Substitutions in a minibinder against a bacterial MmcQ/YjbR family protein

The target is a bacterial MmcQ/YjbR family DNA-binding protein.

Target sequence: MQKKSLDKFLLSKPCSKKEFPFGEEITVFKVKNKMFALYWIEEGLIRINLKCDPNDALAYREIYSSVIEGYHMNKKYWNTIILDKSIDNKIIKEMINESYNLVVEKLTKKQKEEIKLNKC

Starting binder sequence: NLLKKAEKEFKKILKKSKEGVKFIFSELDLKKGKASFLFKGKDGKEVEIPFKENFRVTEKTLLAIFLLAFRKAQRKSGEKPDNN

Predicted complex (target, then binder):
């Protein structure tokens, strides 16, 4: 998946905001000030950190060689996915949706309602 | 047979689960790198989960795919009715 398409999809999530809290080399996406994705380019490939259910995270790492433990993140809840085209874009989008939903699920009822009303 | 061994381990995990989704069958096509899983939800509707990726075929990867497919089927079966 190319950077432009990835950014577009990440920004399409309700109340998604693109930020650079660690410098321009790392692109971070937040919802209600909570990270749900971050990516960087390494050796010409996008690497993206996504939050994941711990059991699903273990399954993804077992199935896909391009899915590894989360780099500089809690490895129980985060994976790093190397976008080397070995994983179909549909599955990458599902992983992004899963990460976004896990982060939103942990928000307060007020924050969830604000997201529904597009009050970011 | 790797598929049957993984299926046996998966069924042990299902016995511990109180979810209403039942496993029906799985198919594996090694040449095309495909796996397909059929589940039946509480409402009696069938849920099929396909995997169309090349993956390394081992007992562990098959079990991982079974577990992932099961969780996807639970999500599809456990969603609230569409209200559009």
């Amino acid at each position: 998946m190319q950077k432009k398409s990835l950014d577009k999809f990440l920004l399409s999530k309700p109340c998604s905001k693109k930020e650079f809290p660690f410098g321009e080399e790392i692109t971070v996406f937040k919802v209600k000030n909570k990270m749900f994705a971050l990516y960087w380019i390494e050796e010409g490939l996008i690497r993206i950190n996504l939050k994941c259910d711990p059991n699903d995270a273990l399954a993804y790492r077992e199935i896909y060689s391009s899915v590894i433990e989360g780099y500089h993140m809690n490895k129980k809840y985060w994976n790093t996915i190397i976008l080397d085209k070995s994983i179909d874009n549909k599955i990458i989008k599902e992983m992004i949706n899963e990460s976004y939903n896990l982060v939103v699920e942990k928000l307060t009822k007020k924050q969830k309602e604000e997201i529904k009303l597009n009050k970011c | 047979n790797l598929l049957k061994k993984a299926e046996k381990e998966f069924k042990k995990i299902l016995k511990k689960s109180k979810e209403g989704v039942k496993f029906i069958f799985s198919e594996l096509d090694l040449k095309k790198g495909k796996a397909s899983f059929l589940f039946k939800g509480k409402d009696g509707k069938e849920v099929e989960i396909p995997f169309k990726e090349n993956f390394r075929v081992t007992e562990k990867t098959l079990l991982a795919i079974f577990l992932l497919a099961f969780r996807k089927a639970q999500r599809k079966s456990g969603e609230k009715p569409d209200n559009n």

Binding was never measured, so every structure and outcome here is a computed prediction.

What happens when the binder's Arg71, in helix 2, changes to Gln? Predicted binding is reduced, and the starting design remains the reference, the best design so far. Arg71 rests against target Asn55 and forms a salt bridge with Asp56. Losing that charge pairing is a likely cause, although the variant cannot be placed reliably on the target.

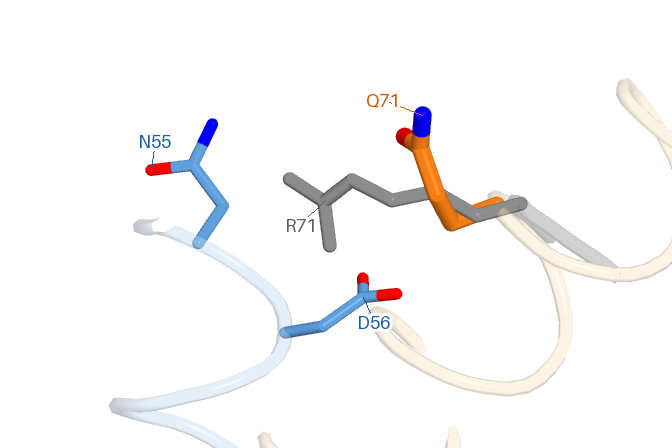
Arg71 to Gln, with the old side chain in gray, the new one in orange, and target Asn55 and Asp56 in blue. Each close-up shows one of several predicted models, with close polar atoms joined by dashes; the discussion ignores those that don't recur across predictions.

What about Ile65 to Asp together with Arg71 to Asn, both in helix 2? The pair is computed to be strongly unfavorable, and its binding arrangement is uncertain. Ile65 had a hydrophobic contact with target Ile63, a poor partner for a carboxylate, and neutral Asn cannot replace the salt bridge to Asp56. Either substitution or both could be responsible.

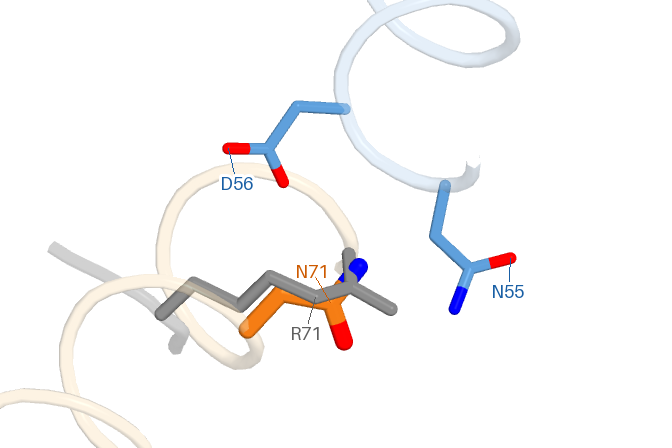
Arg71 to Asn, beside target Asn55 and Asp56.

How does Lys52 to Leu, in strand 3, fare? The modelled interface improves, and this variant becomes the reference. Lys52 had no consistent partner, whereas Leu grazes target Tyr64 and Ile91, which may suit a nonpolar side chain better. The binder's neighboring Glu53 meanwhile loses its packing against target Tyr64 and Asp88 and its hydrogen bond to the Asp88 backbone, so the contacts explain the gain only in part.

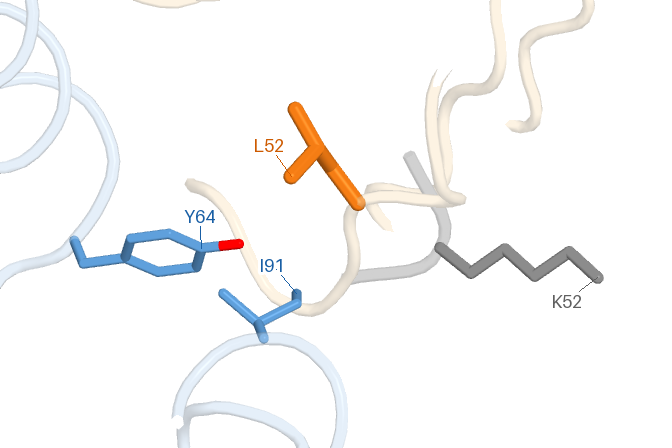
Lys52 to Leu, with target Tyr64 and Ile91.

What follows from Ala64 to Arg combined with Leu68 to Pro? The modelled interface deteriorates sharply. In the reference, Ala64 fits against target Ala59, Glu62 and Ile63, and Leu68 against Asp56, Ala59 and Tyr60. The variant has no dependable placement. Arg may be too bulky and Pro may disrupt helix 2, but their effects cannot be separated.

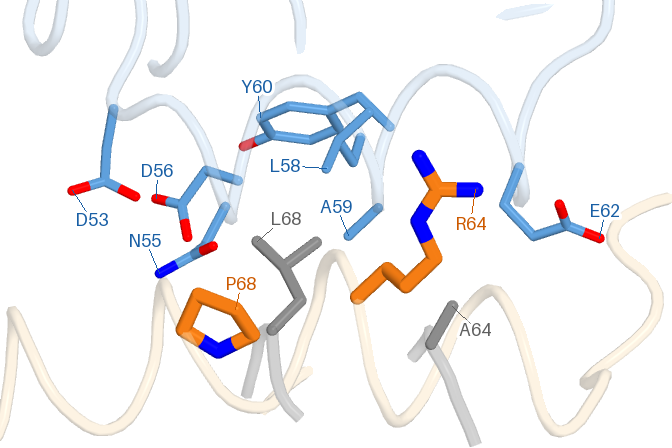
Ala64 to Arg and Leu68 to Pro, laid onto the reference pose, with target Asp53, Asn55, Asp56, Leu58, Ala59, Tyr60 and Glu62.

How does the binder respond to Arg71 to Leu? This substitution is predicted to weaken binding. Leu keeps the contact with target Asn55 but gives up the salt bridges that Arg makes to Asp53 and Asp56 in this reference. Packing alone seems insufficient at this acidic patch.

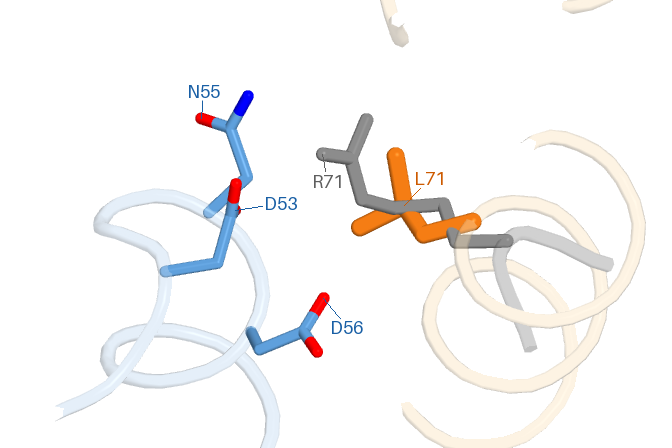
Arg71 to Leu, near target Asp53, Asn55 and Asp56.

What does Leu68 to Glu do? Predicted binding is greatly reduced, and the binder's position becomes unclear. Leu68 covers target Asp56, Ala59 and Tyr60. Glu in the same place would probably sacrifice hydrophobic packing while bringing a negative charge close to Asp56.

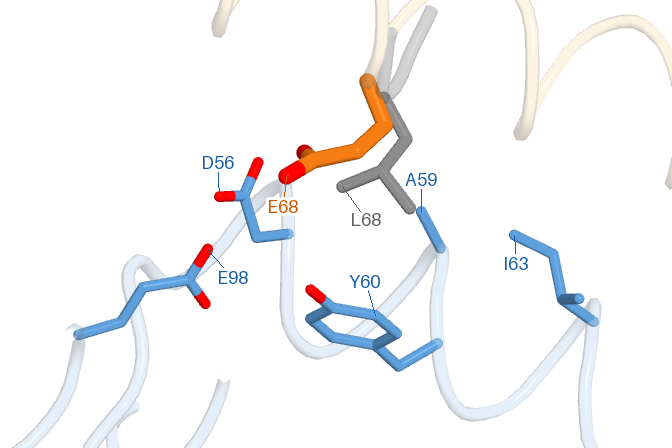
Leu68 to Glu, laid onto the reference pose, with target Asp56, Ala59, Tyr60, Ile63 and Glu98.

What if Phe51 to Leu, in strand 3, accompanies Arg71 to Lys? Together they are computed to be highly unfavorable. Phe51 only brushed target Ile91, while Arg71 bridged to Asp53 and Asp56. Both substitutions preserve general chemical character, which suggests that shape matters at one position or both, but the variant's contacts are too uncertain to say more.

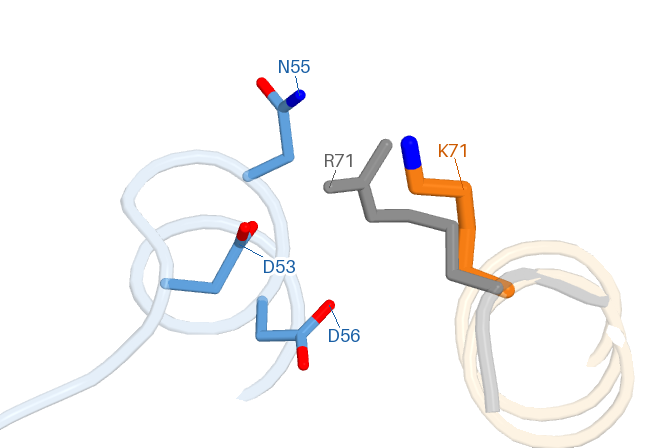
Arg71 to Lys, with target Asp53, Asn55 and Asp56.

Does Lys72 to Phe, in helix 2, change the prediction? Yes, the modelled interface deteriorates. Lys72 hydrogen bonds to target Tyr60 and forms salt bridges with Glu94 and Glu98, whereas Phe only leans on Glu94. The binder shifts, bringing its Pro50 into contact with target Tyr64, Asp88 and Ile91, but this apparently does not make up for the lost polar interactions.

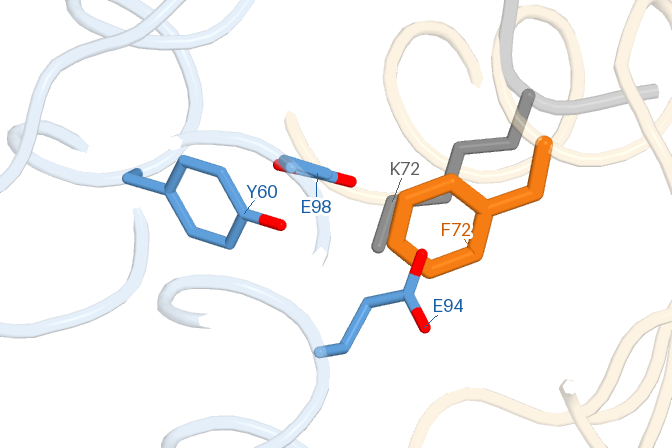
Lys72 to Phe, beside target Tyr60, Glu94 and Glu98.

What comes of pairing Thr61 to Ser with Ile65 to Met in helix 2? Predicted binding is greatly improved, and both join Leu52 in the reference. Their partners stay the same, with Ser61 on target Glu62 and Met65 on Ile63. In the nearby binder loop, Asn54 now meets target Ser86 and Arg56 hydrogen bonds to the backbone of target Arg61 and Glu62, while Phe55 loses contact with Ile63. Replacing two beta-branched side chains may let the helix and loop settle better, though neither substitution can be credited alone.

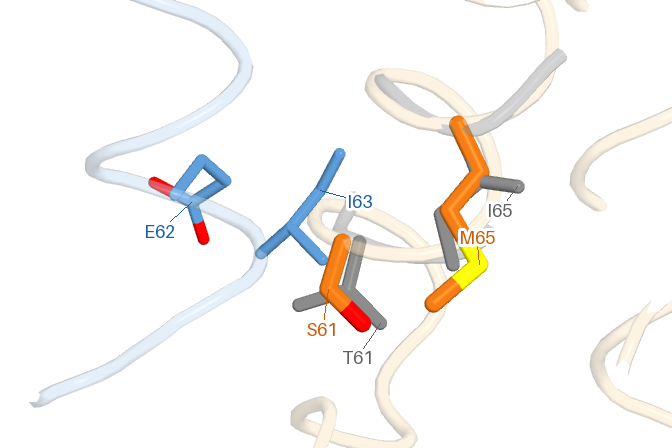
Thr61 to Ser and Ile65 to Met, with target Glu62 and Ile63.

How does Pro50 to Glu, in strand 3, compare? Predicted binding is essentially unchanged, so the reference keeps Pro. Pro50 had no lasting target contact, and Glu adds a salt bridge to target Lys90. The attraction may be offset by the cost of drawing both charges away from water.

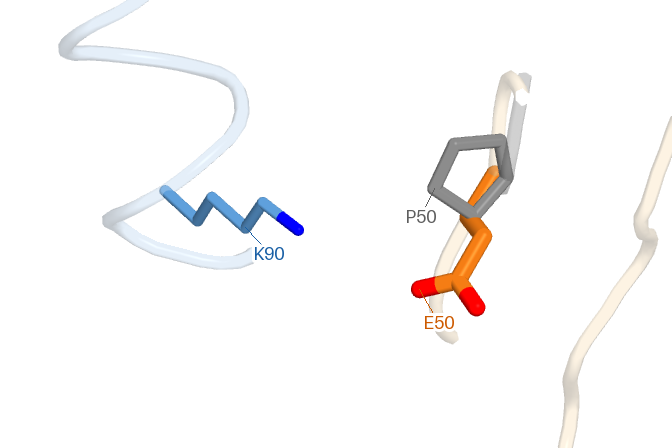
Pro50 to Glu, with target Lys90.

What is the effect of Lys72 to His? It is computed to be roughly neutral and is not carried forward. The hydrogen bond to target Tyr60 and salt bridge to Glu98 give way to faint contacts with Asp56, Tyr60 and Glu98. Those two bonds therefore seem dispensable in this reference.

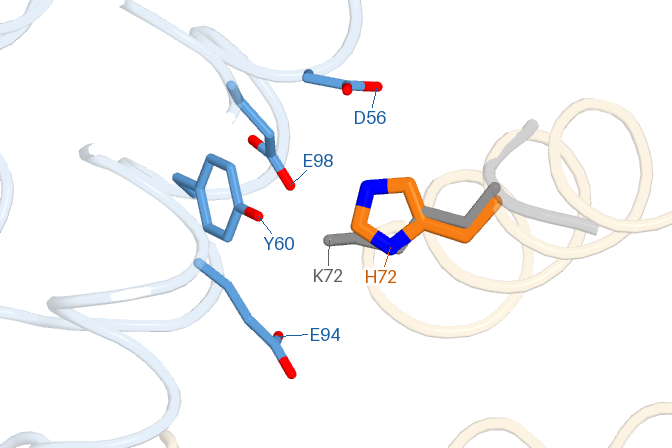
Lys72 to His, among target Asp56, Tyr60, Glu94 and Glu98.

And Lys72 to Phe, now that Ser61 and Met65 are present? It is predicted to weaken binding severely. Phe trades target Tyr60 and Glu98 for Ile91 and Glu94, and the binder shifts again. New contacts appear, including a salt bridge from binder Arg75 to target Glu94, but binder Asn54 leaves Ser86 and Arg56 loses its bond to the target's Arg61 backbone. Since His is tolerated, displacement by the larger, nonpolar ring is a likelier cause than loss of charge alone.

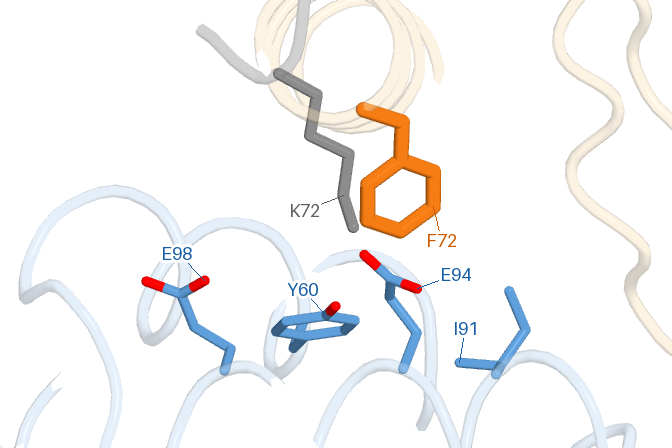
Lys72 to Phe, with target Tyr60, Ile91, Endpoints Glu94 and Glu98.

Does Asn54 to His, in the binder's loop, make a difference? The modelled interface is about as good as before, and Asn stays. His still lies against target Ser86 but lacks the hydrogen bond to its backbone, suggesting that this bond contributes little.

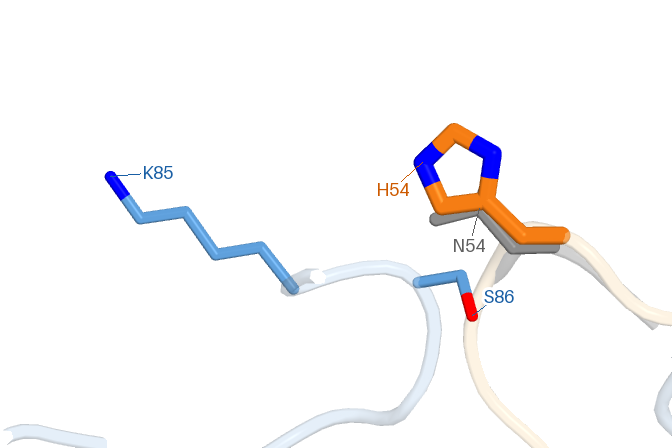
Asn54 to His, near target Lys85 and Ser86.

What does Arg71 to Lys do by itself? Predicted binding is sharply reduced. Arg packs against target Asn55, hydrogen bonds to its backbone and pairs with Asp56. Lys forms salt bridges with Asp53 and Asp56 but loses Asn55. Positive charge appears insufficient, perhaps because Arg's broad guanidinium group supplies packing and hydrogen bonding as well.

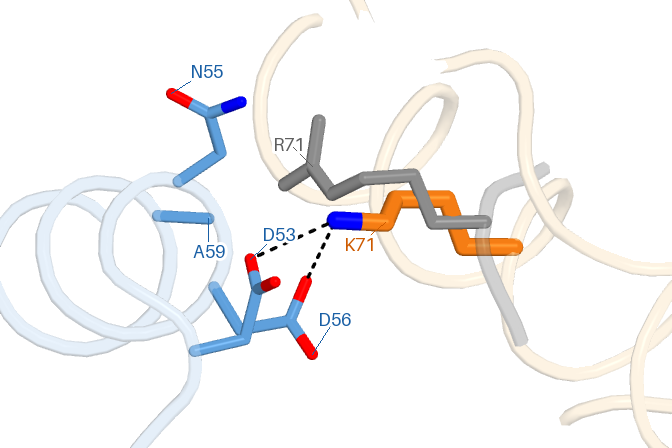
Arg71 to Lys, beside target Asp53, Asn55, Asp56 and Ala59.

Where does Glu53 to Gly, in the loop after strand 3, lead? It is predicted to strengthen binding and enters the reference. Glu53 held a negative charge near target Asp88, whereas Gly just skims Ser86 and Asp88. The backbone of binder Leu52 gains hydrogen bonds to target Tyr64 and the Asp88 backbone, and Leu52 also meets Lys90, although Asn54 loses a hydrogen bond to the Ser86 backbone. Less repulsion and more flexibility may both help the strand approach.

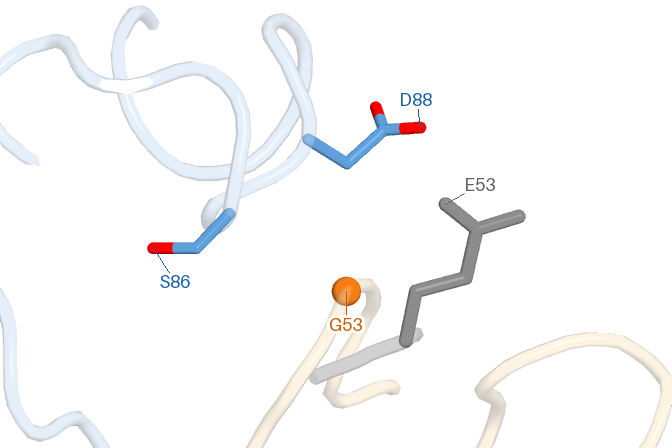
Glu53 to Gly, with target Ser86 and Asp88.

What results from Phe51 to Lys in strand 3? The modelled interface deteriorates markedly. Phe51 sits against target Ile63 in this reference, while Lys makes only a glancing contact with Tyr64. Binder Leu52 also loses its backbone bond to target Asp88 and its packing with Lys90 and Ile91, so the ring probably helps anchor the strand.

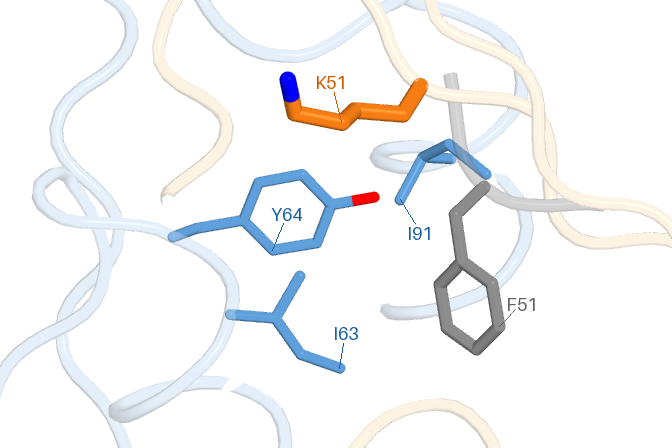
Phe51 to Lys, near target Ile63, Tyr64 and Ile91.

The best design in the series carries Lys52 to Leu, Glu53 to Gly, Thr61 to Ser and Ile65 to Met. Its predicted binding is greatly improved over the start, and its interface is modelled with confidence.

Final binder sequence: NLLKKAEKEFKKILKKSKEGVKFIFSELDLKKGKASFLFKGKDGKEVEIPFLGNFRVTEKSLLAMFLLAFRKAQRKSGEKPDNN

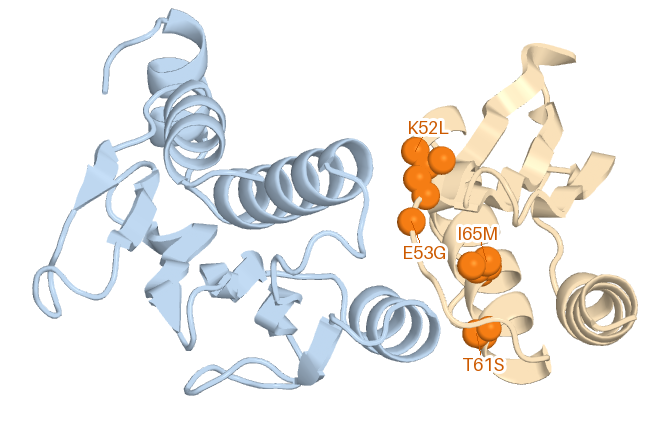
The whole final complex, with the target in pale blue, the binder in pale orange, and side chains that differ from the start as orange spheres.

Against this target, the predictions favor nonpolar cover for the helical surface around Ala59, Tyr60 and Ile63. The binder supplies it with small Ala64 and larger Phe51, Phe55, Met65 and Leu68, with Met65 favored in combination with Ser61. Beside target Asn55 and Asp56, binder position 71 does best with Arg, and even Lys is a poor replacement. Binder Lys60 and Arg75 add salt bridges and Arg56 bonds to the target backbone, though these positions were not varied. Near target Asp88 and Ile91, the predictions favor hydrophobic Leu52 followed by small, uncharged Gly53, and near target Tyr60 and Glu98 they accept Lys or His at binder position 72.

They argue against Lys at binder position 51, Glu at 53 or 68, and Phe at 72. They also disfavor Arg64 with Pro68, Asp65 with Asn71, and Leu51 with Lys71, each judged as a pair.